Interviewer: The target is a haloacid dehalogenase-like hydrolase from the FCB group: MIYFGDGETDIPCMKMVKQNGGYSIAVYNPSKKGKKDIAKKLISEDRVNFVCSADYKKSSDIYEVVTTILQKIKRDYDFDTLLQKHKNLAK

The starting minibinder is: GPPSGRAINVIRFRAGGYYYDLIIPVDFDGESDEDPDEELSRARRRLRLLSDDEDAIERAIRMARNILEAARRLGIRAVILKPRVRRQ

Designer: Every structure and binding outcome here comes from computation rather than experiment.

Interviewer: The first round makes Pro3Ala and Met63Ala in the binder. Pro3 has no steady contact, while helical Met63 rests on target Val27 and Ile62. Would binding differ?

Designer: Yes, it is predicted to be weaker, so the start remains the incumbent. Ala63 meets target Phe4, but binder Ile8 loses its backbone hydrogen bond to target Ile2. Alanine may underfill the space methionine occupies.

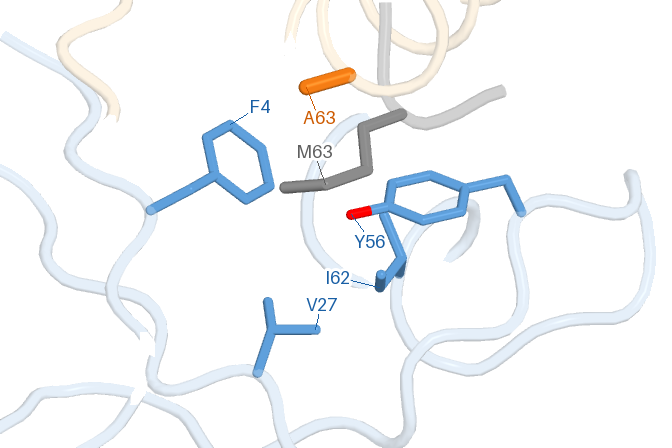
Met63Ala, with the old side chain gray, the new one orange, and target Phe4, Val27, Tyr56 and Ile62 blue. Only one of the repeated predictions is pictured each time, with dashes for its possible hydrogen bonds; only those that persist from model to model count as bonds in the text.

Interviewer: Do Asp29Lys and Asn66Ile improve binding? Loop residue Asp29 touches target Tyr77, and helical Asn66 touches target Ile62 and Tyr63.

Designer: Yes, predicted binding goes up, and both are kept. Lys29 stays on target Tyr77, while Ile66 adds target Tyr56 and Val66. Isoleucine probably suits this hydrophobic patch better than a polar amide, though neither change is tested alone.

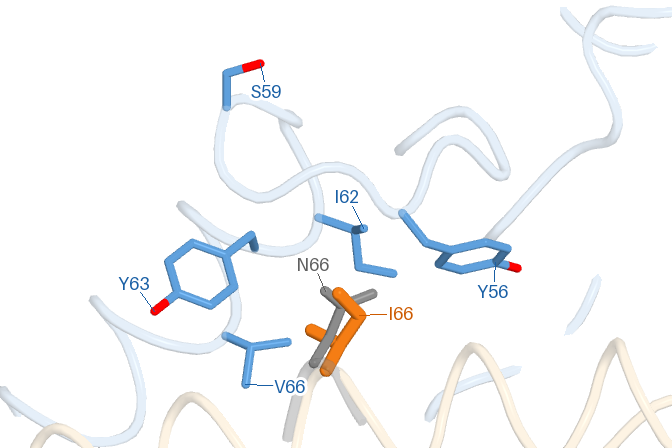
Asn66Ile with target Tyr56, Ile62, Tyr63 and Val66.

Interviewer: How do Gly1Tyr, Pro3Ile, Ile8Trp and Ala71Phe affect the bound state? On the target, Gly1 grazes Gln84, Pro3 meets Tyr77, Asp80 and Thr81, Ile8 pairs with Ile2's backbone, and Ala71 grazes Leu70.

Designer: The modelled complex is greatly destabilised. Phe71 reaches target Leu70, but the other three hold no steady contact. Neighbours on the binder's first strand lose contacts too, suggesting disturbed strand pairing.

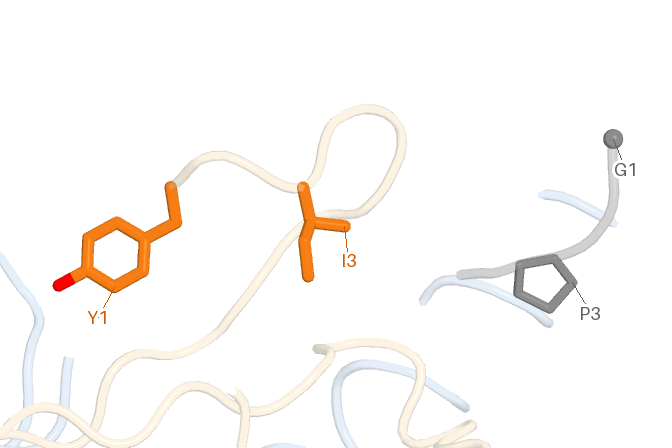
Pro3Ile and Gly1Tyr, with the old binder laid onto the new pose.

Interviewer: Would Leu74Asn with Ile76Gln gain or lose affinity? Leu74 lies against target Leu70 and Gln71, and Ile76, just past the binder's second helix, against target Lys74.

Designer: It is expected to lose affinity. Asn74 hydrogen-bonds to target Gln71 and Thr67's backbone, while Gln76 only skims the surface. The polar bonds apparently do not repay the lost hydrophobic packing.

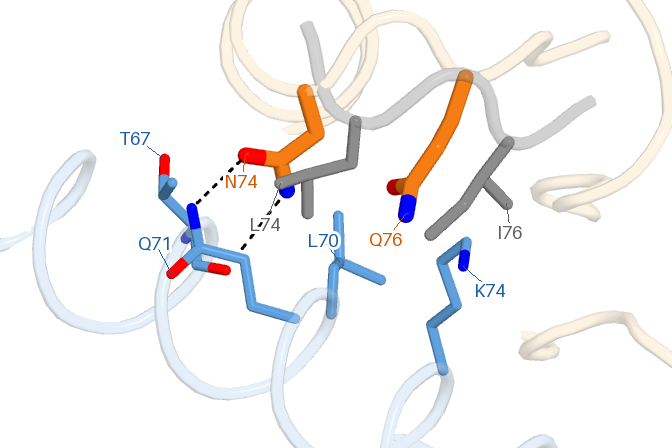
Leu74Asn and Ile76Gln with target Thr67, Leu70, Gln71 and Lys74.

Interviewer: Would Ala7Leu, Phe28Leu, Arg59Asn and Arg62Met alter binding? On the target, Ala7 touches Ile73, Phe28 covers Ile73, Lys74 and Tyr77, Arg59 grazes Asp6, and Arg62 meets Tyr56.

Designer: Yes, predicted binding is stronger, making this the incumbent. Leu7 adds target Met1 and Ile2, and Leu28's backbone hydrogen-bonds to target Lys74. Asn59 and Met62 both lie against target Tyr56, Asn59 with a hydrogen bond, and binder Arg14 gains a salt bridge to target Asp6. Fuller packing and new polar bonds may both help, but the credit belongs to the set.

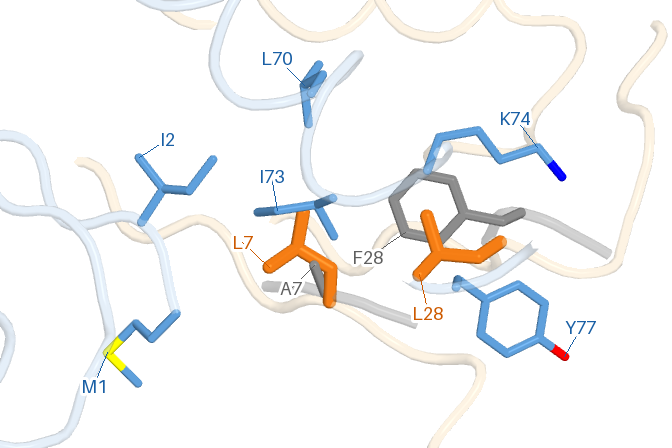
Phe28Leu and Ala7Leu with target Met1, Ile2, Ile73, Lys74 and Tyr77.

Interviewer: Do Ser4Tyr and Ile66Leu make it bind better? Ser4 brushes target Tyr77, and Ile66 sits among target Tyr56, Tyr63 and Val66.

Designer: No, it is predicted to bind worse. Tyr4 finds no steady partner, and Leu66 trades target Val66 for Ile62. Side-chain shape may matter at 66, although Tyr4 could also be responsible.

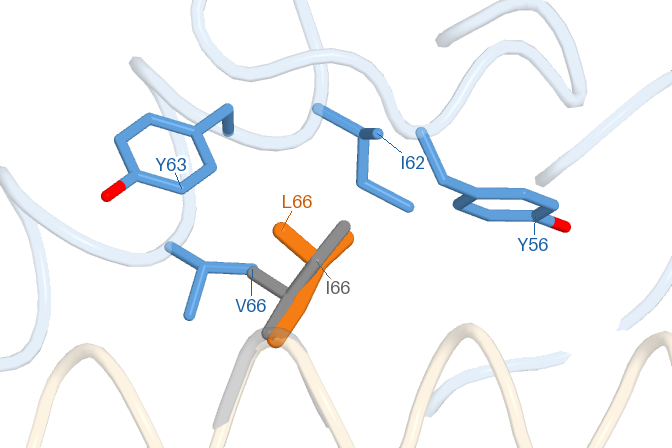
Ile66Leu with target Tyr56, Ile62, Tyr63 and Val66.

Interviewer: What do the strand changes Arg14Ile and Tyr19Phe do to the bound state? Arg14 bridges to target Asp6 and touches target Thr9, to which Tyr19 hydrogen-bonds.

Designer: They destabilise it in the prediction. Ile14 keeps target Thr9 and bonds to Asp6 through its backbone, but the salt bridge goes, and Phe19 loses its hold. This polar target loop probably favors the charge and hydroxyl that were removed.

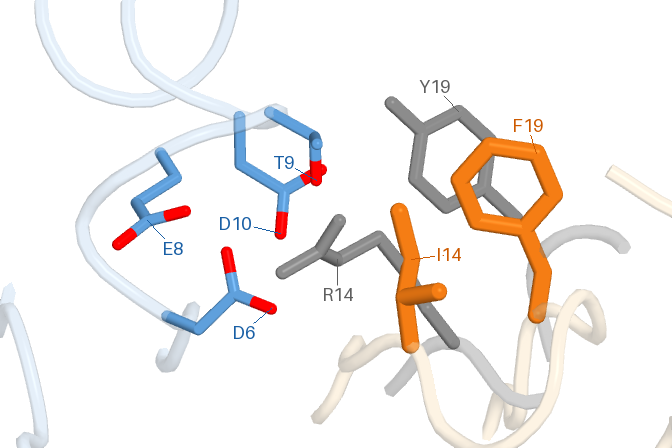
Arg14Ile and Tyr19Phe with target Asp6, Glu8, Thr9 and Asp10.

Interviewer: Assess the affinity with Ile11Glu and Ala71Val. Strand residue Ile11 leans on target Phe4, and helical Ala71 just reaches target Leu70.

Designer: A large loss is predicted. Glu11 leaves target Phe4, Val71 adds nothing, and binder Leu7 loses target Ile2 and Ile73. A carboxylate is probably a poor partner for that aromatic ring, though valine may contribute.

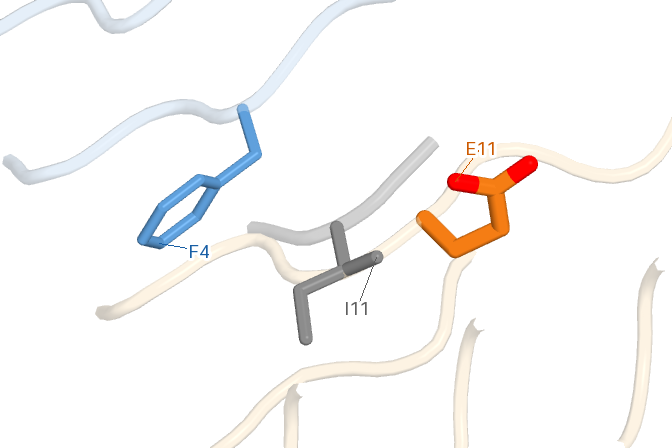
Ile11Glu with target Phe4.

Interviewer: Would Leu7Val, Arg12Trp, Glu69Lys and Ile76Trp change binding? On the target, Leu7 touches Met1, Ile2 and Ile73, Arg12 hydrogen-bonds to Tyr3 and Phe4's backbone, Glu69 grazes Tyr63, and Ile76 meets Lys74.

Designer: Yes, computed binding is far weaker. Both tryptophans add contacts and Lys69 stays marginal, but Trp12 lacks the bond to target Tyr3, Val7 swaps target Met1 for Leu70, and binder Leu28 loses its bond to target Lys74. The bulky rings may unsettle their neighbours.

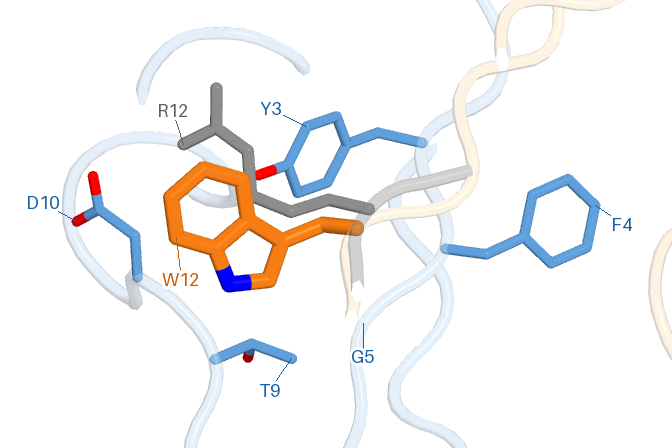
Arg12Trp with target Tyr3, Phe4, Thr9 and Asp10.

Interviewer: Does Arg14Phe with Glu69Lys help? Arg14 has its salt bridge to target Asp6, and Glu69 scarcely reaches target Tyr63.

Designer: No, predicted binding is much worse. Phe14 retains only target Thr9, Lys69 remains peripheral, and binder Asn59 lets go of target Tyr56. Losing the charge pair is a plausible cause, but Glu69Lys also features in the previous steep drop.

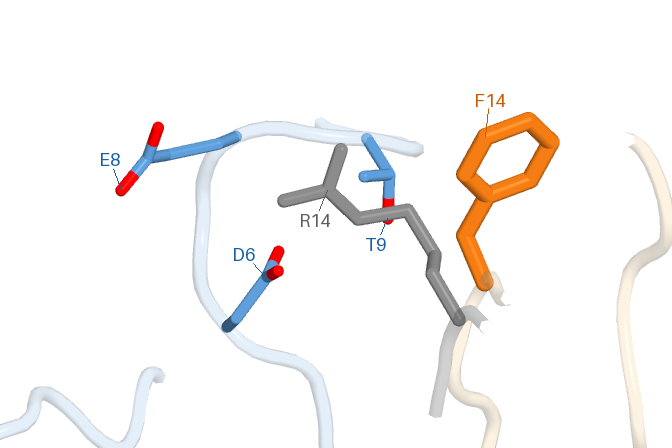
Arg14Phe with target Asp6, Glu8 and Thr9.

Interviewer: How does the bound state respond to Pro3Ser and Met63Leu? Pro3 touches target Asp80, and Met63 now contacts target Phe4, Val27 and Tyr56.

Designer: It is predicted to be stabilised, and both changes enter the incumbent. Ser3 has no steady contact, while Leu63 keeps target Phe4 and Tyr56 and exchanges Val27 for Ile62. Leucine may fit this hollow better than flexible methionine or small alanine, though position 3 changes in both comparisons.

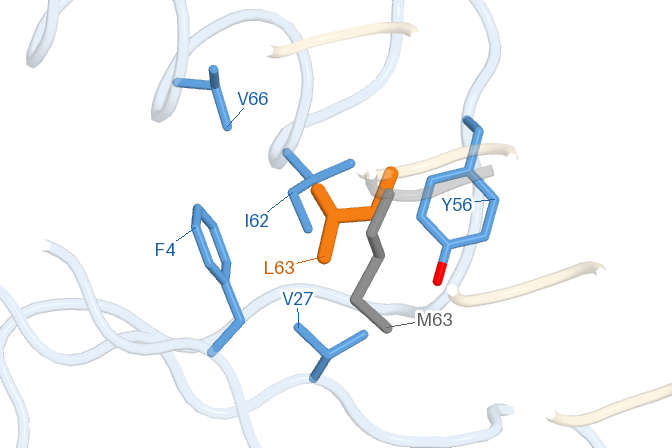
Met63Leu with target Phe4, Val27, Tyr56 and Ile62.

Interviewer: Is affinity likely to rise or fall with Pro2Ala and Leu7Met? Pro2 rests on target Asp80, and Leu7 on target Met1, Ile2 and Ile73.

Designer: It is expected to fall. Met7 keeps the same partners, and Ala2 merely brushes target Tyr77. Binder Arg12 and Tyr19 lose hydrogen bonds, which the local contacts do not readily explain.

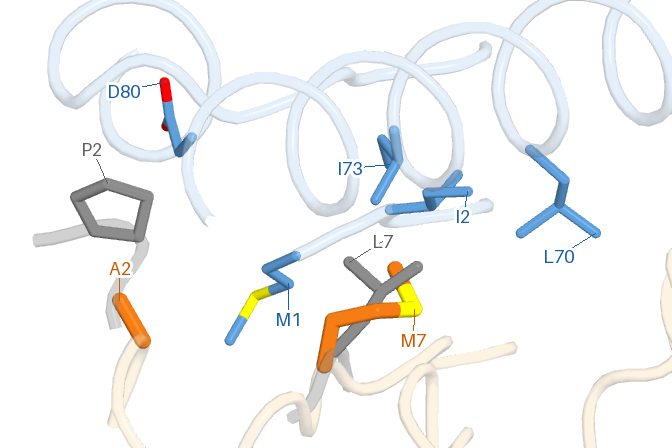
Leu7Met and Pro2Ala with target Met1, Ile2, Ile73 and Asp80.

Interviewer: Would binding differ with Ile8Leu, Arg12Tyr, Leu28Gln and Ala70Trp? On the target, Ile8 and Arg12 pair with the backbone at Ile2 and Phe4, Leu28 holds Ile73, Lys74 and Tyr77, and Ala70 skims Thr67 and Leu70.

Designer: Yes, it is modelled as much weaker. Trp70 hydrogen-bonds to target Tyr63, but Leu8 and Tyr12 lose their backbone bonds, and Gln28 keeps only target Tyr77. Frayed strand pairing probably outweighs the new contact.

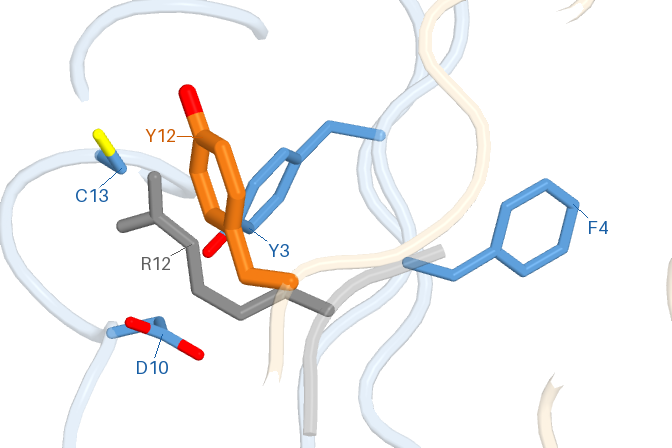
Arg12Tyr with target Tyr3, Phe4, Asp10 and Cys13.

Interviewer: Do Ile67Ser and Ile76Phe strengthen binding? Helical Ile67 sits against target Phe4, and Ile76 against target Lys74.

Designer: No, predicted binding drops sharply. Ser67 hardly reaches target Phe4. Phe76 adds target Leu70 and Ile73, but binder Leu28 loses its bond to target Lys74, as in the Trp76 design. A gap at 67, crowding at 76, or both could be responsible.

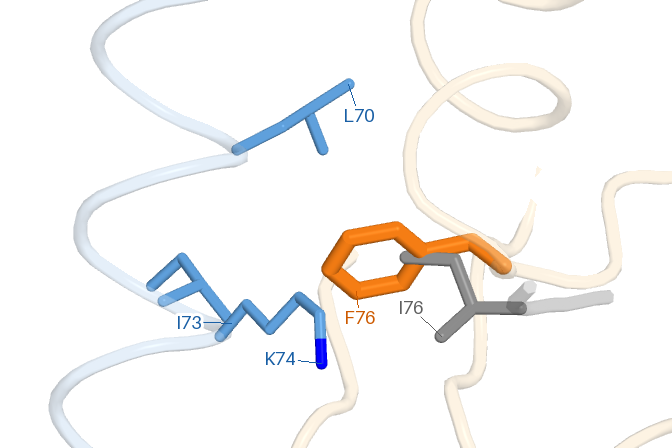
Ile76Phe with target Leu70, Ile73 and Lys74.

Interviewer: How would you characterise the bound state with Pro25Ile, Met62Arg, Ile66Asn and Arg73Asp? Pro25 has no steady contact. On the target, Met62 touches Tyr56, Ile66 meets Tyr56, Tyr63 and Val66, and Arg73 hydrogen-bonds to Tyr63.

Designer: It is strongly destabilised in the model. Ile25 makes no steady contact, Arg62 stays on target Tyr56, and Asp73 even adds a salt bridge to target Lys58. Asn66 bonds to target Tyr56's backbone but packs only against Ile62. The lost hydrophobic cover probably matters, mirroring the second round.

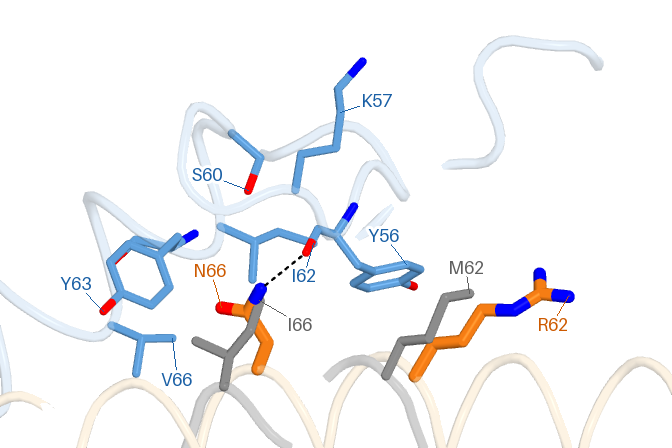
Ile66Asn and Met62Arg with target Tyr56, Ile62, Tyr63 and Val66.

Interviewer: Would Arg14Leu with Ala71Leu gain or lose affinity? Arg14 now bridges to target Asp6 and Glu8, while Ala71 grazes target Leu70.

Designer: It is predicted to lose a great deal. Leu71 settles against target Leu70, but Leu14 only brushes target Asp6 and Thr9. The acidic loop again seems to need a positive partner, although a larger residue at 71 may also cost something.

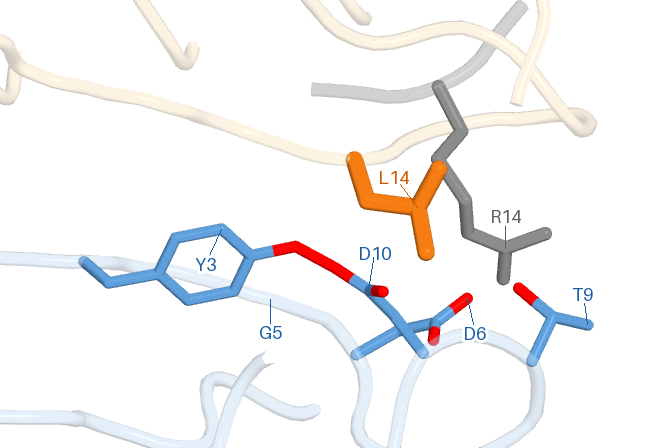
Arg14Leu with target Asp6, Thr9 and Asp10, the old binder laid onto the new pose.

Interviewer: Would Ile11Arg, Arg12Tyr, Arg73Lys and Leu74Val leave binding any different? On the target, Ile11 touches Phe4, Arg12 bonds to Tyr3 and Phe4, Arg73 bonds to Tyr63, and Leu74 meets Leu70 and Gln71.

Designer: Yes, predicted binding is far weaker, and the binder shifts position. Val74 still packs against the target helix, but the other three make only glancing contacts, and binder Leu7 loses its partners. Disruption of the first strand is a likely cause.

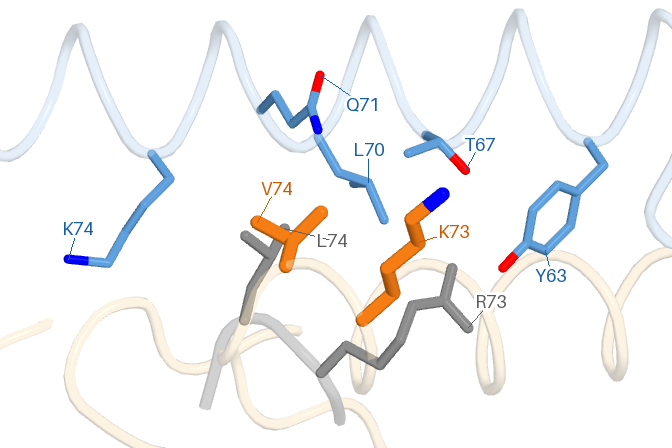
Leu74Val and Arg73Lys with target Tyr63, Thr67, Leu70, Gln71 and Lys74.

Interviewer: Which design is best overall?

Designer: The incumbent from round eleven, carrying Pro3Ser, Ala7Leu, Phe28Leu, Asp29Lys, Arg59Asn, Arg62Met, Met63Leu and Asn66Ile. It is predicted to bind far better than the start, with a confidently modelled interface.

Its sequence is: GPSSGRLINVIRFRAGGYYYDLIIPVDLKGESDEDPDEELSRARRRLRLLSDDEDAIENAIMLARIILEAARRLGIRAVILKPRVRRQ

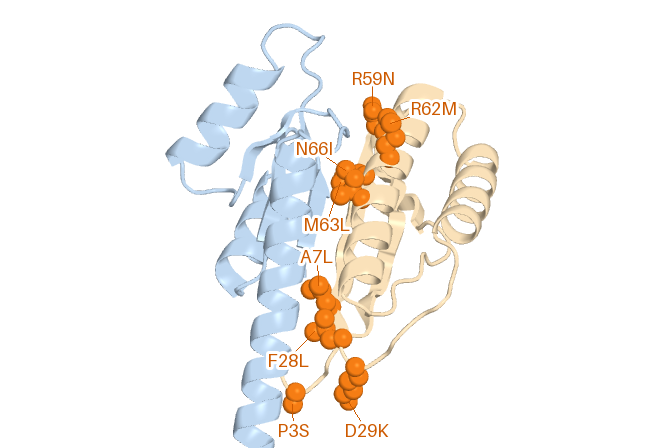
The final complex, with the target pale blue, the binder pale orange, and side chains that differ from the start as orange spheres.

Interviewer: What does this target want from a binder?

Designer: The predictions favor a binder strand whose residues 8, 10 and 12 pair with the backbone of target Ile2 and Phe4. Along that strand, they prefer aliphatic Leu7 and Ile11 for packing, Arg12 bonding to target Tyr3, and positive Arg14 facing target Asp6 and Glu8. Nearby, binder Tyr19 offers a hydroxyl to target Thr9.

On the binder's second helix, they favor medium-sized hydrophobic side chains, with Leu63, Ile66 and Ile67 covering the patch around target Phe4, Tyr56 and Val66. Binder Leu28, Leu74 and Ile76 extend that cover along target Leu70 to Tyr77.

They disfavor polar replacements at those hydrophobic sites, aromatic rings at binder positions 12 and 76, losing the charge at 14, and enlarging binder Ala71. Since the changes always come in groups, each preference is an inference, but extra contacts repeatedly fail to rescue designs that lose strand pairing or the salt bridges from Arg14.